# Substitutions in an antibody Fv against a Micromonospora protein

Our target was a predicted transcriptional regulator from Micromonospora, possibly just one domain of it. The site combined a short loop and its flanking helices with nearby strands carrying both acidic and basic side chains.

Target sequence: MPRHVLLAWRIAARTLAGTKGAHVAELGRLEAAVMDVLWQADQPLLVRDVLDGLATDRALAYTTVLTVLDNLHRKGWAAREKDGKAYRYRPAGTREEITARTLRQVLETSTDPDLVLLHFARSASKRELHILKQVLHEREPGE

Starting Fv: VH: EVTLKESGPALVKPTQTLTLTCTFSGFSLNDKFWVLGWIRQPPGKALEWLANINWSDKKYYNPSLKNRLTISKDTSKNQVVLTMTNMDPVDTATYYCARVKQLTFVVWGQGTMVTVSS VL: DIQMTQSPSSLSASVGDRVTITCLASEDILNFLAWYQQKPGKAPKLLIYAASSLQSGVPSRFSGSGSGTDYTLTISSLQPEDFATYYCQQANTSPLTFGGGTKVEIK

Here is the predicted structure of the unmutated complex.
Amino acid sequence: MPRHVLLAWRIAARTLAGTKGAHVAELGRLEAAVMDVLWQADQPLLVRDVLDGLATDRALAYTTVLTVLDNLHRKGWAAREKDGKAYRYRPAGTREEITARTLRQVLETSTDPDLVLLHFARSASKRELHILKQVLHEREPGE
Amino acid sequence: EVTLKESGPALVKPTQTLTLTCTFSGFSLNDKFWVLGWIRQPPGKALEWLANINWSDKKYYNPSLKNRLTISKDTSKNQVVLTMTNMDPVDTATYYCARVKQLTFVVWGQGTMVTVSS
Amino acid sequence: DIQMTQSPSSLSASVGDRVTITCLASEDILNFLAWYQQKPGKAPKLLIYAASSLQSGVPSRFSGSGSGTDYTLTISSLQPEDFATYYCQQANTSPLTFGGGTKVEIK
Repeated sequence: MPRHVLLAWRIAARTLAGTKGAHVAELGRLEAAVMDVLWQADQPLLVRDVLDGLATDRALAYTTVLTVLDNLHRKGWAAREKDGKAYRYRPAGTREEITARTLRQVLETSTDPDLVLLHFARSASKRELHILKQVLHEREPGE
Repeated sequence: EVTLKESGPALVKPTQTLTLTCTFSGFSLNDKFWVLGWIRQPPGKALEWLANINWSDKKYYNPSLKNRLTISKDTSKNQVVLTMTNMDPVDTATYYCARVKQLTFVVWGQGTMVTVSS
Repeated sequence: DIQMTQSPSSLSASVGDRVTITCLASEDILNFLAWYQQKPGKAPKLLIYAASSLQSGVPSRFSGSGSGTDYTLTISSLQPEDFATYYCQQANTSPLTFGGGTKVEIK
């Protein structure tokens, strides 16, 4: 996925957080580290696998990592499936897809979504506008 | 950049055992969190998943073929090997190895055609 | 096992047409769905993963959508190089399973 989607997410998150303390797609430091392990892995991971994959100087408790994974699942960042008595965790999607989903949710819960979109578009960078123009052009073929 | 290549016999007689080798570049079997898999495709037909192996030597097999398949890794040669026993003409297919990411086949080898015939 | 039903099995379309291909899963696959393109004599190539995420290097005229059991691949403006067979694959649970394929022919 292009890096400009990540930049747009950071800009939107700051703008929306400044207006209402909305539920913006943000992760604590440990949550972000756990998600990075899940995104690096080629398959769903057990809690033990995640614990082993974290690059930290300190020993983390199994239950700490389990709690973080369960929170990420509740927040929609991770999916899980049962494998015997334990769960295996995987990303619920790409960082960009989850971030876009969160942005749409914030927009849908605002009191004036059209005005929010207008402010976002008017503050958009040249690069962001180029991306939007390409998408708009593609969505209107032959209608 | 990851690349993969399958090697093995083009012709196998019924009841014989097929051995296929996947060689690859762009990562090492000593790395963590990798997954490699095997998929086959009979001529003119759909794709069928066969087996996966991961960095921790865990192995996953298609249950329809479970007693016939063995997947293994050779870390010193940086190779993955698939063995399939008791070959039959219905097993005639192109066999692919692939890099797997989140159970999706993100990079494929070119494939090797295996014909099972008397 | 999760069965994937792909439709249509074949279609013909003109350059510039909007083409849609559907894939139905026998149970919820939680957006863990991939789309592949395969040209004759070649290995499959990943187009879309996680239902809607475009693989690097894939033209933006390809898009994926859907949720639950119902998924769609769309080619917004068909090009001559898009002549191929397309497969969906569920990436939710083992055994991994593919759709039967959709052959797209250019008129």

Nothing here was measured in a lab: structures and outcomes alike were computed. I'll mark antibody residues HC for heavy chain or LC for light chain, numbered sequentially along each chain.

At the start, the HC gathered around target Ala41, Asp42 and Gln43 in the loop, while the LC met the strand bearing target Arg90 and the helix bearing target Glu97. Each candidate was built on, and compared with, the best design so far, which I'll call the parent.

## Candidate 1: LC S94Y

The predicted affinity conferred by LC S94Y exceeded that of the parent. Neither serine nor tyrosine at this CDR-L3 position touched the target consistently. Elsewhere, the HC Val35 backbone lost its hydrogen bond to target Asp42, as did HC Tyr60 to target Gln43. The contacts didn't explain the gain, but the substitution was carried forward.

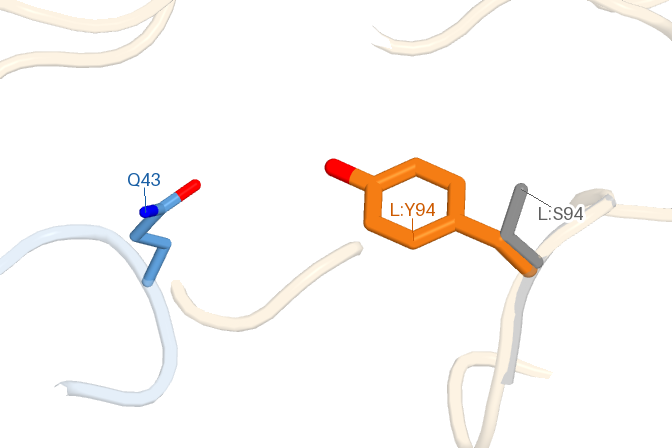
LC S94Y, with the old side chain in gray, the new one in orange and target Gln43 in blue. The close-ups each come from a single predicted structure, whose polar contacts are dashed; the text follows the consensus of the predictions, so the two can differ.

## Candidate 2: HC Y60T

Under HC Y60T, the modelled interface became far weaker. In the new parent, this CDR-H2 tyrosine hydrogen-bonded to target Arg88. With threonine, the antibody couldn't be placed reliably, perhaps because its hydroxyl lacked the reach. We kept tyrosine.

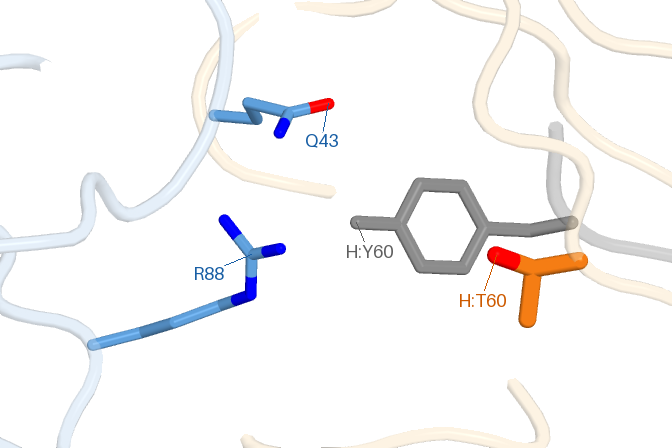
HC Y60T with target Gln43 and Arg88.

## Candidate 3: LC N92F

For the LC N92F variant, predicted affinity declined sharply. The CDR-L3 asparagine had hydrogen-bonded to target Arg90 through its backbone, and the variant gave no trustworthy complex. Phenylalanine has the same backbone atoms, so its bulky ring may have disturbed the loop's fit. Asparagine stayed.

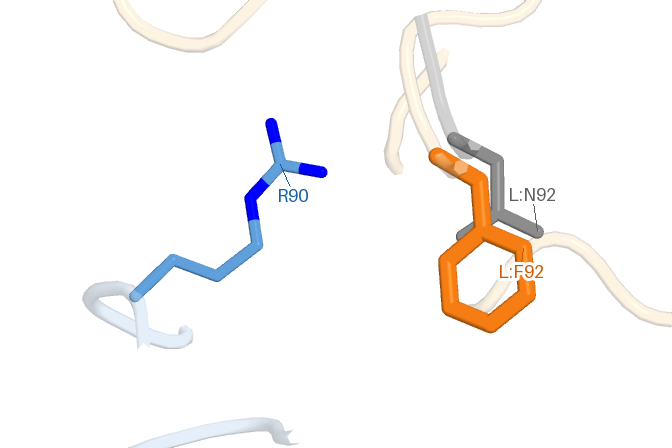
LC N92F with target Arg90.

## Candidate 4: HC V35I

A quick look at HC V35I: it seemed to hurt predicted binding badly. This CDR-H1 valine had rested against target Asp42 and Gln43, whereas isoleucine left the binding arrangement uncertain. The difference was only one methylene group, which suggested a tight space. We kept valine.

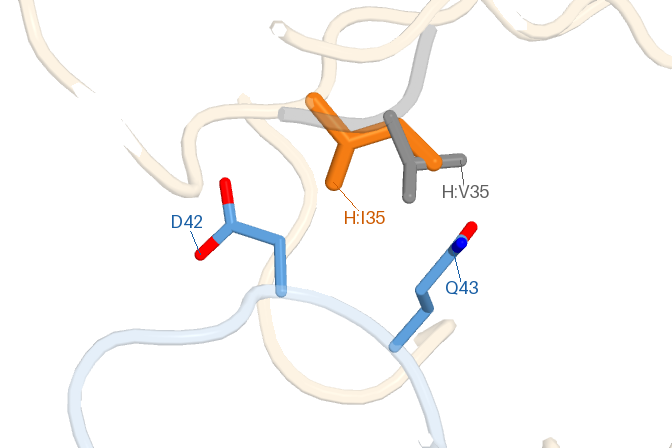
HC V35I with target Asp42 and Gln43.

## Candidate 5: HC Q102G

The computed affinity with HC Q102G trailed the parent's by a wide margin. This CDR-H3 glutamine had hydrogen-bonded to the target backbone at Ala41 and Asp42, leaned on target Gln43, and both touched and bonded to target Arg90. Glycine gave no dependable complex and was dropped. Losing the side chain and loosening the backbone could both have contributed.

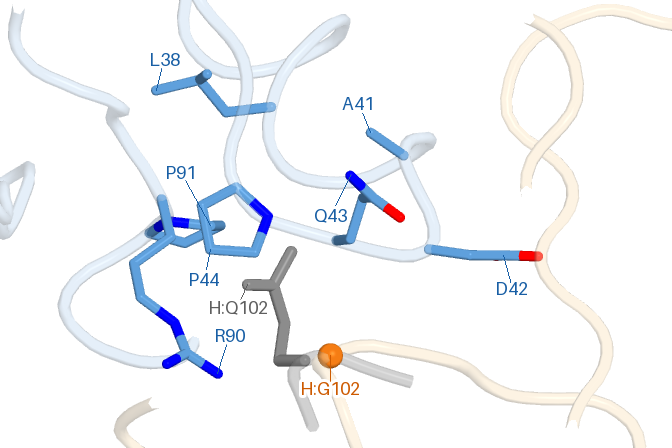
HC Q102G with target residues including Ala41, Asp42, Gln43 and Arg90.

## Candidate 6: HC N54Y and LC F32Q

Under HC N54Y and LC F32Q together, the predicted interface became much weaker. In the parent, the CDR-H2 asparagine touched and hydrogen-bonded to target Gln43, and the CDR-L1 phenylalanine lay against target Ala79 and Arg90. The variant had no reliable placement, and this candidate alone couldn't apportion the blame. Neither substitution was kept.

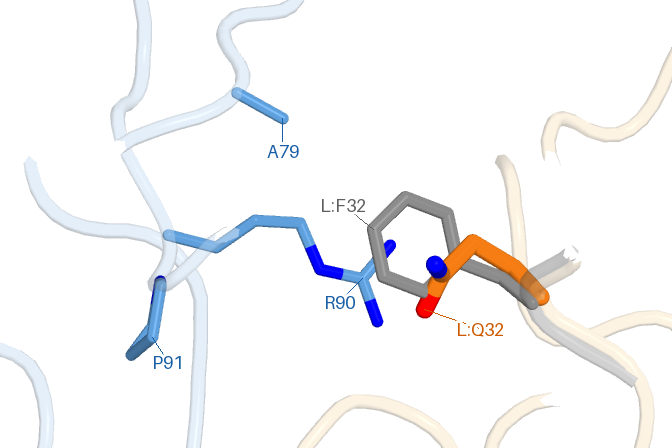
LC F32Q, with the variant laid onto the parent's pose, and target Ala79, Arg90 and Pro91.

## Candidate 7: LC F32Q

For LC F32Q alone, expected affinity declined steeply, again without a convincing complex. A polar amide was probably a poor replacement for a ring covering target Ala79 and the long side chain of Arg90. This substitution was thus sufficient for a large loss, and the effect of HC N54Y remained unknown. The parent stood.

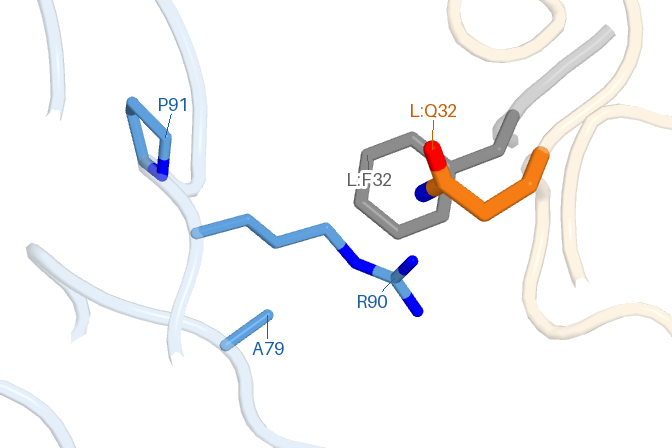
LC F32Q with target Ala79, Arg90 and Pro91.

## Candidate 8: LC T93K

Next, LC T93K: it seemed to help predicted binding. The CDR-L3 threonine had hydrogen-bonded to target Glu81, while lysine only grazed that residue. Opposite charges attract without close contact, which might account for the gain, though the contacts alone didn't. Lysine joined LC Tyr94 in the parent.

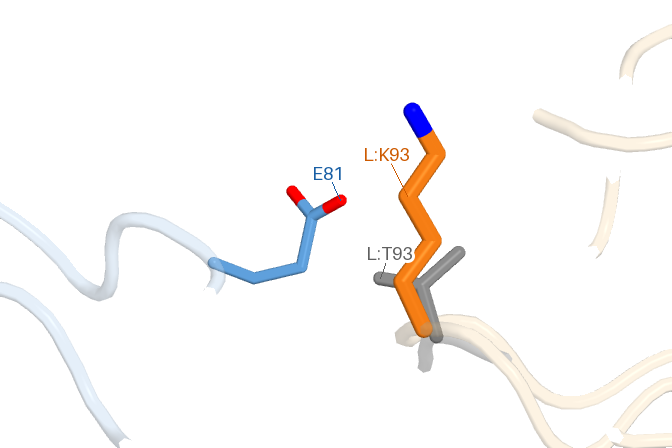
LC T93K with target Glu81.

## Candidate 9: HC Q102D

The predicted affinity conferred by HC Q102D fell far below the parent's. Glutamine had linked target Ala41 and Asp42 with Arg90, and aspartate yielded no credible arrangement. Like glycine, it lacked glutamine's reach and side-chain hydrogen-bond donor, a plausible reason for both losses. Glutamine stayed.

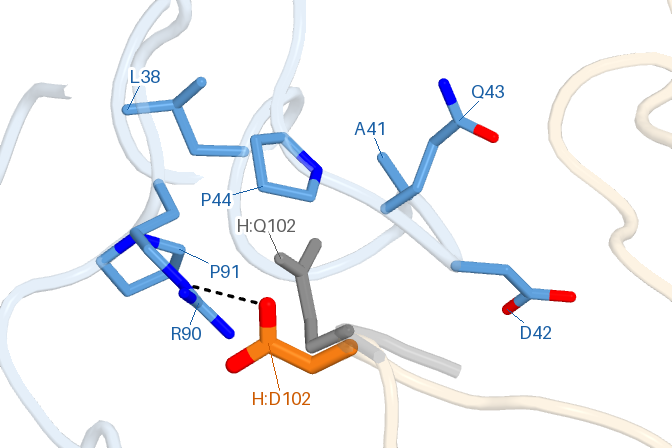
HC Q102D with target residues including Ala41, Asp42 and Arg90.

## Candidate 10: LC S53K

Under LC S53K, the computed interface became weaker. The CDR-L2 serine had hydrogen-bonded to target Glu97, and lysine lay against it and formed a salt bridge. Why wasn't that enough? Elsewhere, LC Phe32 lost touch with target Ala92, and HC Lys58 approached the like charge of target Arg88. Those shifts may have outweighed the salt bridge. We kept serine.

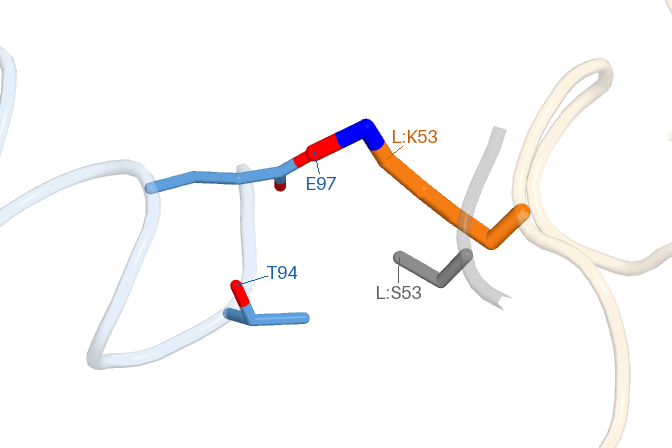
LC S53K with target Thr94 and Glu97.

## Candidate 11: HC W55T

For the HC W55T variant, modelled affinity declined. The CDR-H2 tryptophan had covered target Gln43, Leu45 and Asp49, while threonine made no lasting contact. HC Phe33 also lost its packing against target Val37 and Gly53 and its backbone bond to target Asp42, so the large ring may have helped seat that residue too. Tryptophan stayed.

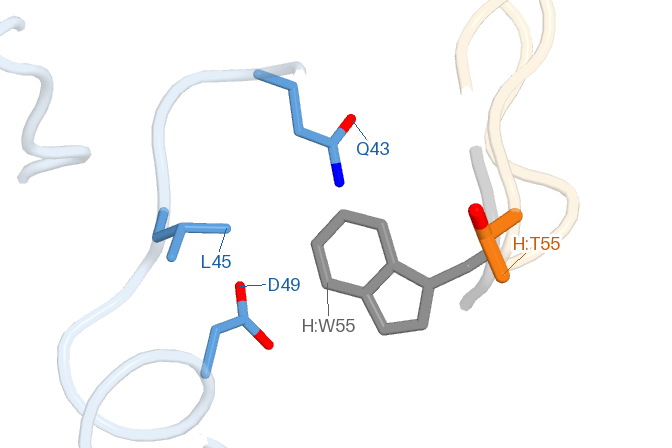
HC W55T with target Gln43, Leu45 and Asp49.

## Candidate 12: LC F32M

Briefly, LC F32M: it seemed to hurt computed binding severely. Phenylalanine had been lying against target Ala79, Arg90 and Ala92, and methionine left the complex unresolved. With both a polar and a hydrophobic replacement faring poorly, the flat, rigid ring itself probably mattered. We retained it.

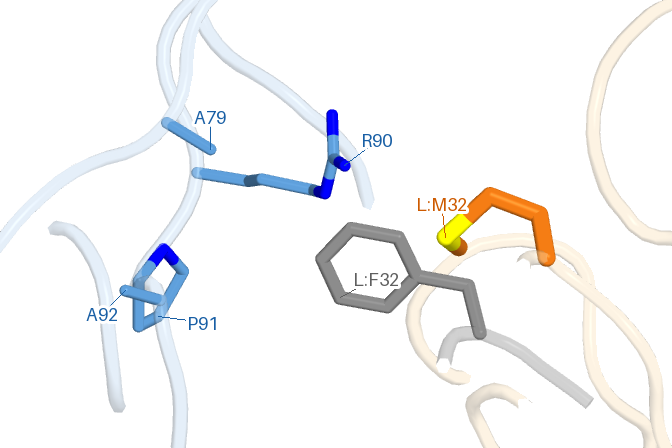
LC F32M with target Ala79, Arg90, Pro91 and Ala92.

## Candidate 13: HC F33L and HC W55F

The expected affinity with HC F33L and HC W55F trailed the parent's. In CDR-H1, leucine kept the contact with target Ala41 and the backbone bond to Asp42, but lost target Val37, Leu45 and Gly53. HC Phe55 merely brushed target Gln43, giving up Leu45 and Asp49.

Meanwhile, HC Gln102 gained a hydrogen bond to the target Gln43 backbone but stopped packing against target Arg90. The smaller side chains probably covered too little surface, though their separate effects were unknown. Both were dropped.

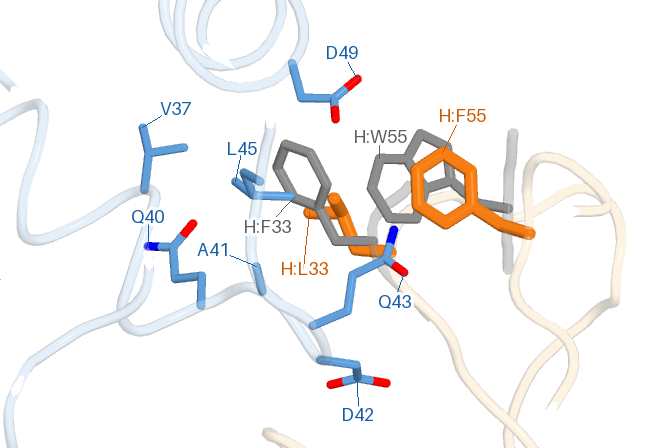
HC F33L and HC W55F with target residues including Val37, Ala41, Gln43, Leu45 and Asp49.

## Candidate 14: HC N54D and HC L103H

Under HC N54D and HC L103H, the predicted interface became stronger. HC Asn54 had by now only skimmed target Gln43, and aspartate hydrogen-bonded to it. In CDR-H3, leucine had made glancing contact with target Asp42, Pro44 and Arg90. Histidine settled against target Pro44 and Glu81 and hydrogen-bonded to the glutamate, its polar ring plausibly suiting that mixed surface.

Elsewhere, HC Lys101 gained a salt bridge with target Asp42 and a hydrogen bond to the target Trp39 backbone, and framework LC Arg18 bonded to the target Glu138 backbone. Both substitutions were kept, and neither could be credited alone.

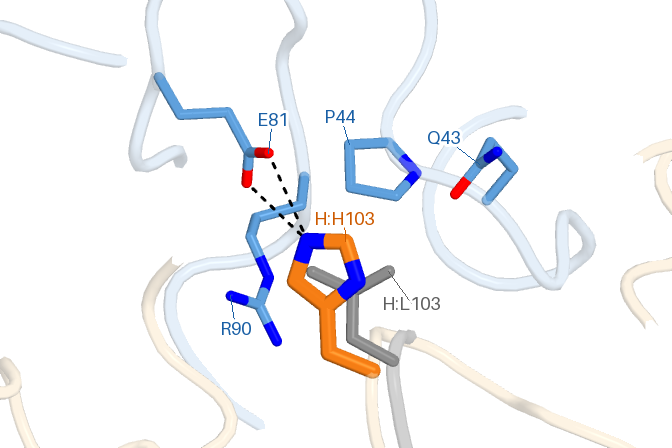
HC L103H with target Gln43, Pro44, Glu81 and Arg90.

## LC S94Y, LC T93K, HC N54D and HC L103H together

Candidate 14, carrying these four substitutions, was the best overall. Its predicted binding was far better than the starting design's, though confidence in the modelled interface was moderate.

Final Fv: VH: EVTLKESGPALVKPTQTLTLTCTFSGFSLNDKFWVLGWIRQPPGKALEWLANIDWSDKKYYNPSLKNRLTISKDTSKNQVVLTMTNMDPVDTATYYCARVKQHTFVVWGQGTMVTVSS VL: DIQMTQSPSSLSASVGDRVTITCLASEDILNFLAWYQQKPGKAPKLLIYAASSLQSGVPSRFSGSGSGTDYTLTISSLQPEDFATYYCQQANKYPLTFGGGTKVEIK

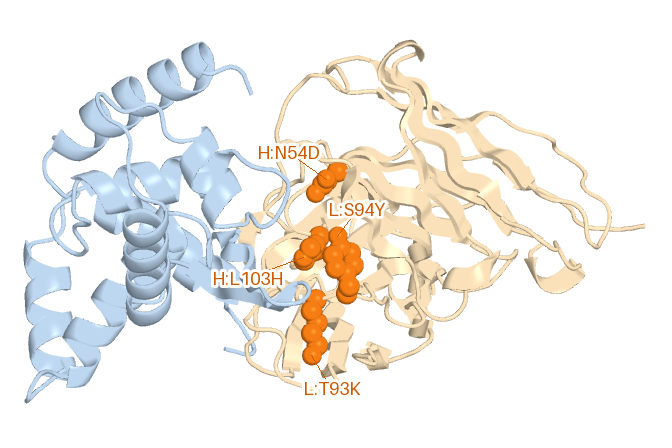
The whole final complex, with the target in pale blue, the binder in pale orange and side chains that differ from the start as orange spheres.

So what did this target want? The predictions favored broad aromatic packing: HC Phe33 and HC Trp55 around target Leu45, and LC Phe32 over target Ala79, Arg90 and Ala92. They favored the long, neutral amide of HC Gln102 between loop and strand, the far-reaching hydroxyl of HC Tyr60 toward target Arg88, and compact residues at HC Val35, LC Ser53 and LC Asn92.

Around that core, they favored LC Lys93 near target Glu81, the pairing of HC Asp54 with HC His103, and, for unclear reasons, LC Tyr94. They argued against shrinking the aromatics, shortening HC Gln102, adding bulk at HC Val35 or LC Asn92, and assuming that a new salt bridge, such as the one to target Glu97, must improve the interface as a whole.